Mutating a minibinder against anaerobic ribonucleoside-triphosphate reductase-activating protein

The target was anaerobic ribonucleoside-triphosphate reductase-activating protein, or possibly one domain of it. The site consisted mostly of loops, with a few strand residues alongside.

Target sequence: MNVVNIIECSMVDGPGIRTTVFCSGCPHHCVGCQNKSVWSPAKGEPLTNDTIESILSSIEPNHITGVTLCGGEPLAPYNIDGMYSIICAIRERFGNTKTIWVYTGYLFEEVPDHIKDSVDYIMDGKYEKDNPTKKPFRGSDNQRMFKKVAGGWVQVD

Starting 64-residue binder: MSAEELYRTPTKESIAMQIRLPLGVVEEAAESDDLSIEDLIETIKIARKKLKKLEKQLRKLAAQ

Predicted starting complex, target first:
Amino acid sequence: MNVVNIIECSMVDGPGIRTTVFCSGCPHHCVGCQNKSVWSPAKGEPLTNDTIESILSSIEPNHITGVTLCGGEPLAPYNIDGMYSIICAIRERFGNTKTIWVYTGYLFEEVPDHIKDSVDYIMDGKYEKDNPTKKPFRGSDNQRMFKKVAGGWVQVD
Amino acid sequence: MSAEELYRTPTKESIAMQIRLPLGVVEEAAESDDLSIEDLIETIKIARKKLKKLEKQLRKLAAQ
Repeated sequence: MNVVNIIECSMVDGPGIRTTVFCSGCPHHCVGCQNKSVWSPAKGEPLTNDTIESILSSIEPNHITGVTLCGGEPLAPYNIDGMYSIICAIRERFGNTKTIWVYTGYLFEEVPDHIKDSVDYIMDGKYEKDNPTKKPFRGSDNQRMFKKVAGGWVQVD
Repeated sequence: MSAEELYRTPTKESIAMQIRLPLGVVEEAAESDDLSIEDLIETIKIARKKLKKLEKQLRKLAAQ
């Protein structure tokens, strides 16, 4: 997996104040995508242990809520193992005191169980240019927010 | 696409939607029992920076 950007102190990519990780590579190629430059999985720099440590350090302060996993497609076959490594490192260092949010163009029903079992939020669905929304944290109204609760998952909106 | 990617082409409507986010974060932080005074100061500082960026974007639109 390659990382194209890490944005600290985001307030637009999930609840609270978050570090957002942007991977490259996207198989969806949505009409009207404003980030076509990261469709190639070759963009950016390889995920390293130093990259993971920088992510962990960025969320250590108590006022930082957690991490958002974003980019091209975080759950693409060429990204999911790297994303899972980040998730496991967060859980090892912080337990459940930091929340993990995942954006995906796949549907929630397509998300593997090992991802669902280890994250707190999933925003699913492909960007649809002609489907505007007033709902926070998403680009189009078809996208669904799921929250992990005791005993499973609920769609919040 | 993340909400940040959506805001790459700002409009009055998209900026108005974005203003709600830092305000909501500050309101929740003010109600939290888990944040120290120093945590609240850092939250306000980050929110002020985000609102200043949105103000600059609005000034750019007003100048068109």

Initially, the binder's first helix lay against target V12, Q34 and N35. Its second and third helices shared a hydrophobic patch around target M11 and I17, the second also reaching F137 and the third N62 and H63. All structures and binding outcomes here were predicted, with no measurements behind them.

1. The binder was altered by L to Y at position 21 and V to Y at position 25, and its predicted grip was greatly loosened. In helix 2, L21 had rested on target V12 and F137, and V25 on target M11, G16 and I17. The mutant could not be placed reliably, perhaps because these nonpolar contacts left no room for two tyrosines.

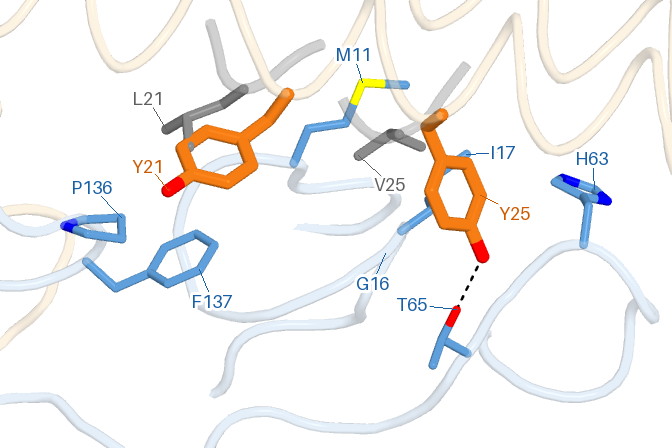
L to Y at 21 and V to Y at 25 (old side chains gray, new orange), near target M11, I17 and F137 (blue). Dashes in these pictures mark polar contacts in a single prediction; the description keeps to bonds found in a majority of the models.

2. Against the parent sequence, still the starting design, L to V at position 6 with I to V at position 46 raised predicted affinity. L6 had only grazed the target, whereas V6 settled against its Y127 and G139. V46 kept the isoleucine's contacts with target C9, M11 and I17. The contacts pointed toward position 6, but neither mutation was tested alone. Both were carried forward.

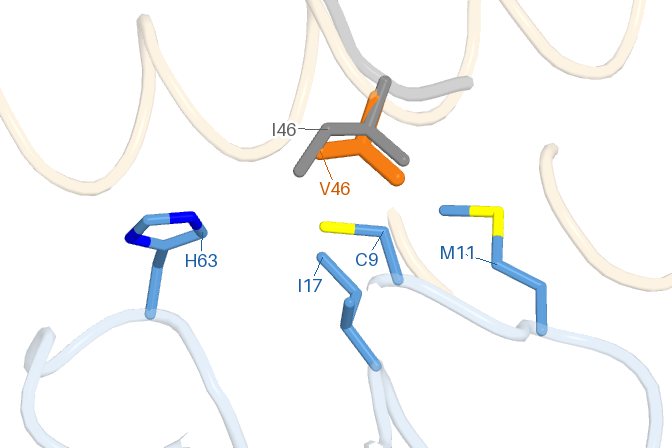
I to V at 46, near target C9, M11, I17 and H63.

3. The verdict on A to G at position 3, S to N at position 14 and L to Q at position 35 was improved predicted binding. A3 had leaned on target F137 and R138; G3 instead hydrogen-bonded through its backbone to target D13 and Y103. Removing the methyl probably let the main chain approach more closely. Binder N14 and Q35 made no lasting contact, though they may have contributed, and all three were kept.

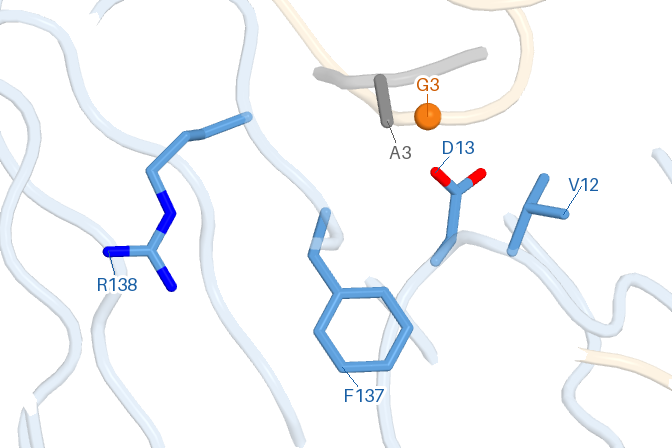
A to G at 3, near target V12, D13, F137 and R138.

4. Given G to P at position 3 and E to Y at position 4, binding was expected to diminish. Proline, which has no amide hydrogen, touched target D13, F22 and C70 without the glycine's hydrogen bonds. Y4 lay against target P136 and F137, abandoning the bonds E4 had made to target S10 and D13.

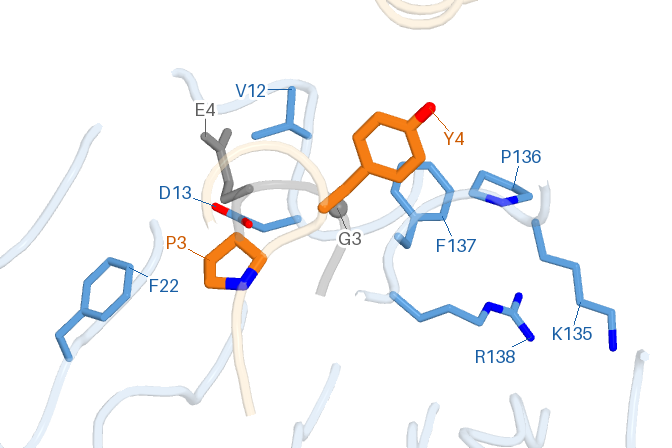
G to P at 3 and E to Y at 4, near target D13, F22 and F137, with the old binder laid onto the new pose.

5. Changing L to F at position 21 and A to Y at position 47 loosened the modelled grip. F21 met target P136 instead of V12 and F137, while Y47 stayed on target M11, as the alanine had. Together with mutant 1, this suggested that a ring fitted poorly at 21, although neither mutant isolated it.

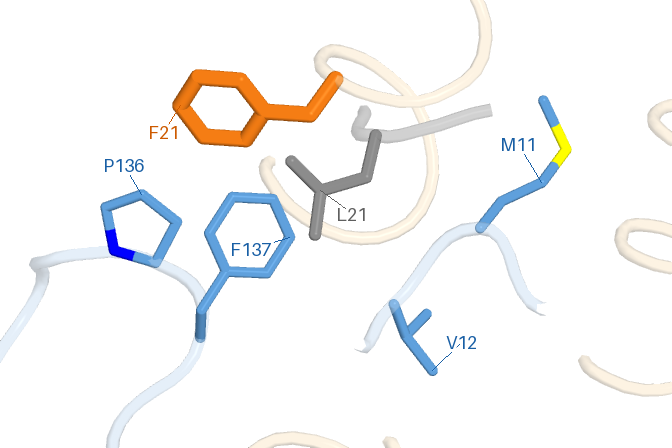
L to F at 21, near target V12, P136 and F137.

6. Relative to the parent sequence, S to P at position 2, E to Y at position 5 and Q to E at position 35 sharply lowered predicted affinity. No trustworthy complex emerged. Binder S2 had hydrogen-bonded to target D13 and E5 to target N35, whereas binder Q35 had no regular partner, so the N-terminal mutations were the likelier cause.

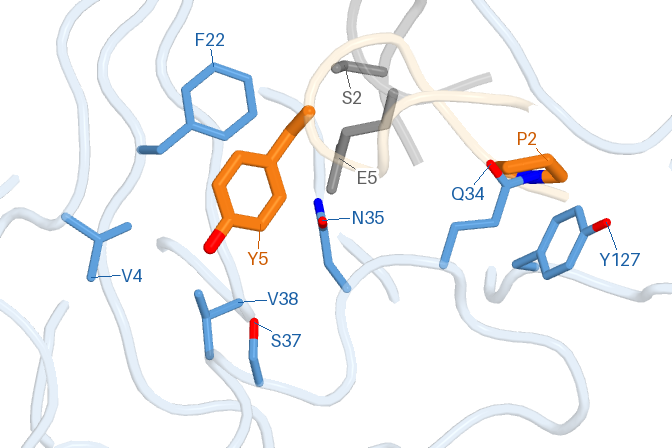
S to P at 2 and E to Y at 5, laid onto the earlier pose near target F22, Q34 and N35.

7. For M to V at position 1, R to S at position 8 and V to E at position 46, the result was much poorer predicted binding. The shorter V1 retained target Y127 but lost C33 and Q34, and S8 gave up the arginine's glancing contact with target N35. E46 lost target M11 and put a carboxylate against C9 and I17, probably a costly place for a charge.

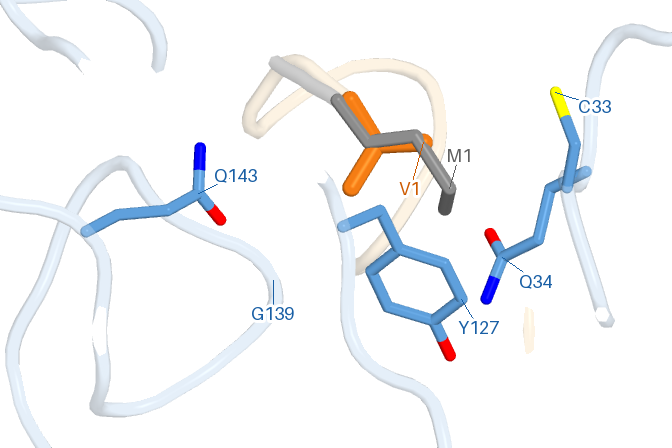
M to V at 1, near target C33, Q34 and Y127.

8. With E to D at position 5 and D to N at position 39, weaker binding was expected. D5 still hydrogen-bonded to target N35 but, a methylene shorter, no longer lay against F22. N39 touched target N62 and H63 without the aspartate's hydrogen bond to N62. Either loss could have mattered.

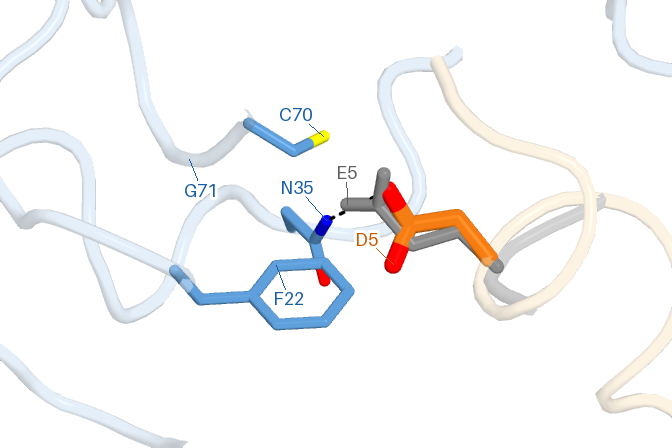
E to D at 5, near target F22 and N35.

9. The binder received G to Q at position 24 alone, which tightened its predicted grip. Neither residue engaged the target steadily, so the contacts did not explain the gain. Glutamine favors a helix more than glycine does and may have steadied helix 2. It joined the parent sequence.

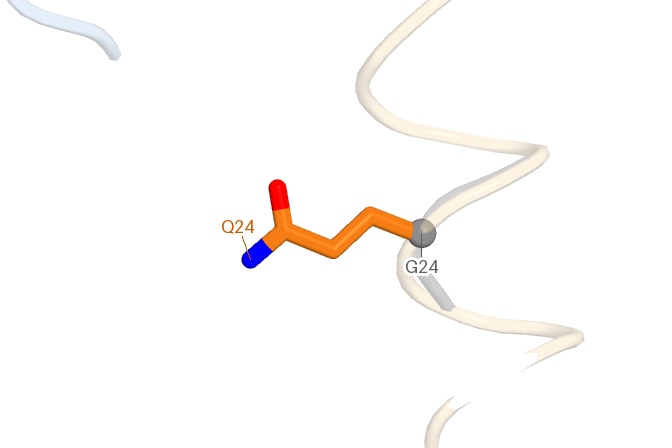
G to Q at 24, with no target residue close enough to draw.

10. From that baseline, E to S at position 4 with I to P at position 37 greatly lowered computed affinity. S4 hydrogen-bonded to target D13 but lacked the glutamate's contacts with I7, S10 and V12, and binder G3 lost its bond to D13. Position 37 was outside the interface, but proline there may have disturbed helix 3.

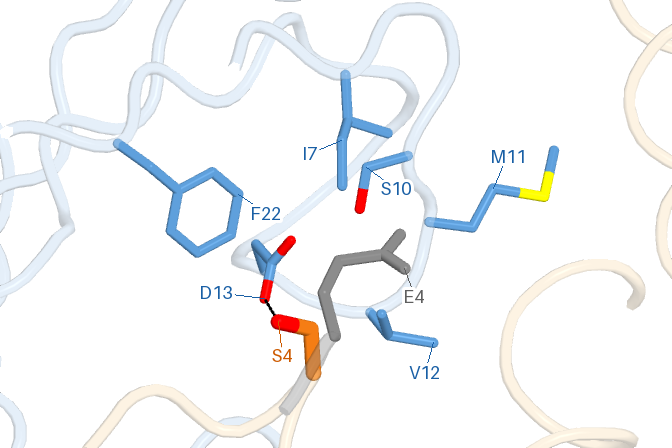
E to S at 4, near target I7, S10, V12 and D13.

11. The bottom line on K to R at position 50 was poorer predicted binding. The lysine had hydrogen-bonded to the backbone of target C9; arginine lay across target M11 and V12 instead, and binder Y7 lost its bond to the target F137 backbone. With charge conserved, the bulkier guanidinium group was the likely problem.

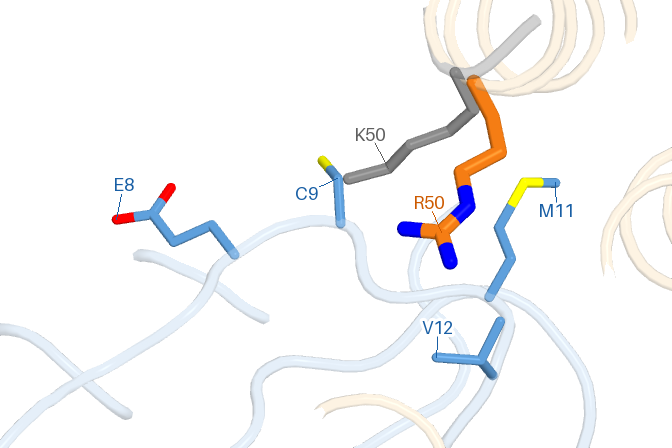
K to R at 50, near target C9, M11 and V12.

12. Given R to A at position 20 and D to Q at position 34, expected binding fell. A20 lost a faint contact with target K134, while the new glutamine's backbone bonded to target N62. The cost may have been indirect, since binder M17 and L21 left target P136 and binder Y7 again lost its bond to target F137.

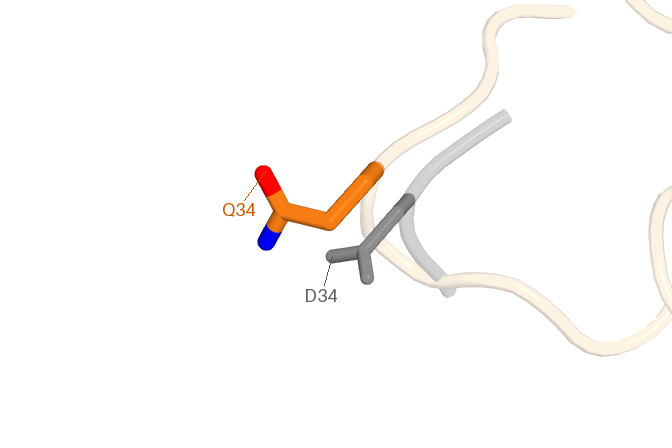
D to Q at 34, with no target residue close enough to draw.

13. Mutating E to M at position 5 and K to N at position 50 weakened the predicted hold. M5 still lay against target F22 and N35 but lacked the hydrogen bond to N35. N50 preserved the bond to the target C9 backbone and also touched M11. The whole binder shifted, however, and its G3 lost the bond to target D13, making the cause hard to localize.

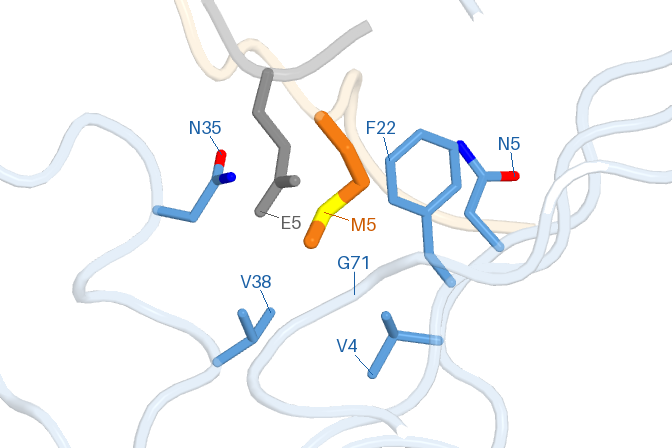
E to M at 5, near target F22 and N35, with the old binder laid onto the new pose.

14. Compared with the parent sequence, E to Q at position 4 with T to A at position 43 cut predicted affinity severely. There was no dependable bound arrangement to inspect. Glutamine may have upset the bonding of E4 to target S10 and D13, or alanine may have left a gap where T43 had met target I17.

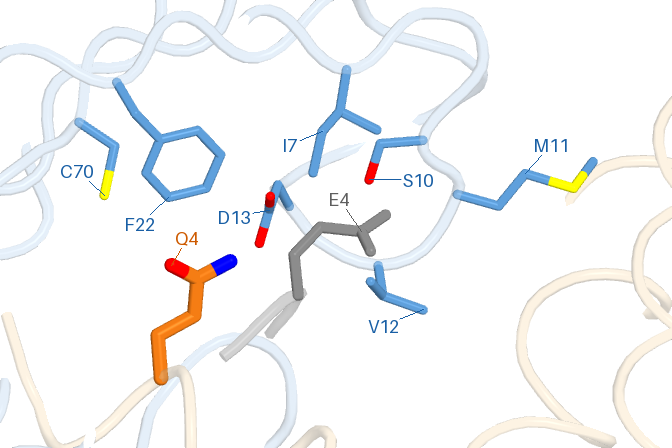
E to Q at 4, laid onto the earlier pose near target S10, V12 and D13.

15. On its own, E to Y at position 5 meant poorer modelled binding. The ring still contacted target F22 and N35, but the hydrogen bond to N35 disappeared, and neighboring binder E4 lost its backbone bond to target D13. As with methionine, packing alone apparently could not replace glutamate.

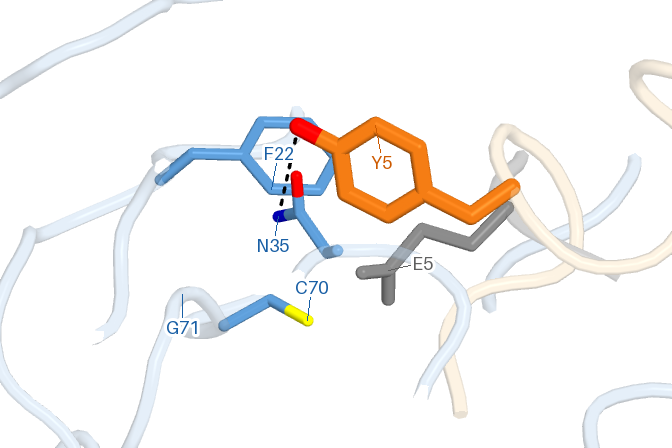
E to Y at 5, near target F22, N35, C70 and G71.

16. With E to S at position 4 and P to A at position 22, binding was expected to improve. E4 had held a negative charge close to target D13; serine replaced that likely repulsion with a side-chain hydrogen bond and kept the backbone one. Binder G3 gained a backbone bond to target F137, though binder K50 lost its bond to target C9. A22 touched target M11 as proline had. Both mutations were kept, and the contrast with mutant 10 cast suspicion on the proline at 37.

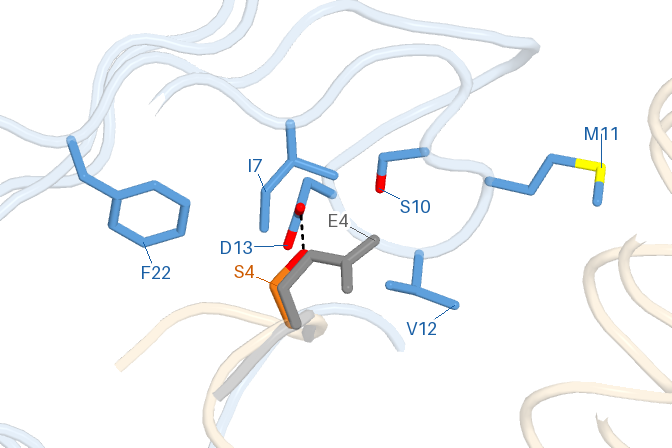
E to S at 4, near target S10, V12 and D13.

17. The binder was altered by S to Y at position 2, E to Y at position 5 and V to F at position 46, and its predicted grip became far looser. Y2 spread beyond target Y103 to F22, C70 and G71 and hydrogen-bonded to N35, while Y5 lost both that bond and target F22. F46 exchanged target M11 for H63. Binder G3 lost its bond to target F137, and T43 left target I17, suggesting that the added bulk disturbed the fit.

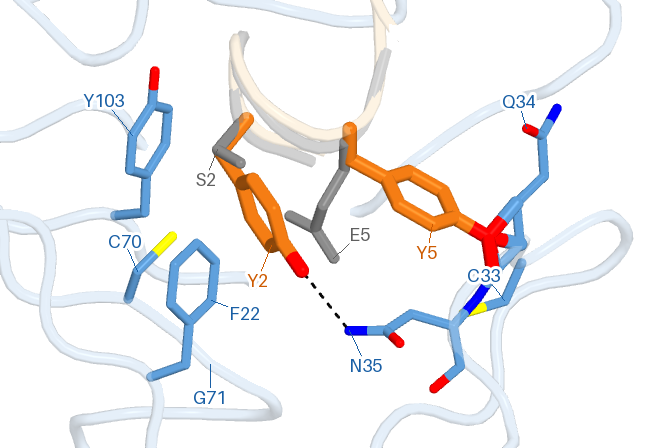
S to Y at 2 and E to Y at 5, near target F22, N35 and Y103.

Mutant 16 was the best overall, with a confidently modelled interface and far better predicted binding than the start. It combined the mutations from mutants 2, 3, 9 and 16.

Final sequence: MSGSEVYRTPTKENIAMQIRLALQVVEEAAESDDQSIEDLIETIKVARKKLKKLEKQLRKLAAQ

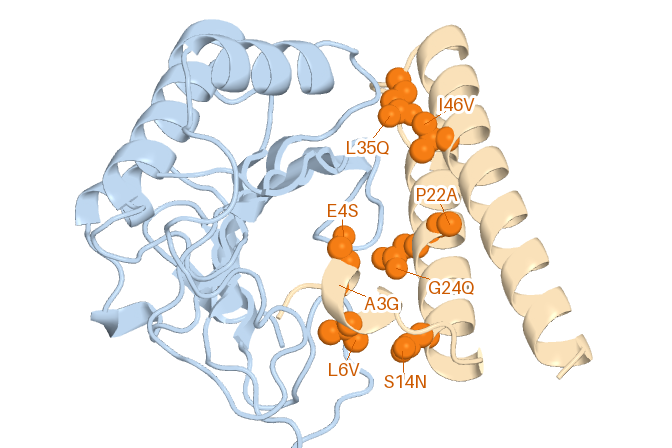
The final complex, with the target pale blue, the binder pale orange and side chains that differ from the start as orange spheres.

The predictions favored a close-fitting binder N-terminus. M1 lay along target Q34 and Y127, glycine at 3 offered its backbone to target D13, Y103 and F137, and a small, neutral serine at 4 bonded to D13. Glutamate at 5 both reached target F22 and bonded to N35, while binder V6 met target G139 and Y7 bonded to the target F137 backbone.

Across the target's C9, M11, V12 and I17 patch, they favored modest, largely nonpolar side chains: binder L21, A22, V25, T43 and V46. At its edges, binder D39 bonded to target N62, and lysine was preferred to arginine at 50. Away from the interface, glutamine was preferred to glycine at 24. The predictions disfavored tyrosine at 5 and, on the weaker evidence of combined mutations, new aromatic rings elsewhere in the interface, a negative charge at 46, and proline at 2, 3 or 37.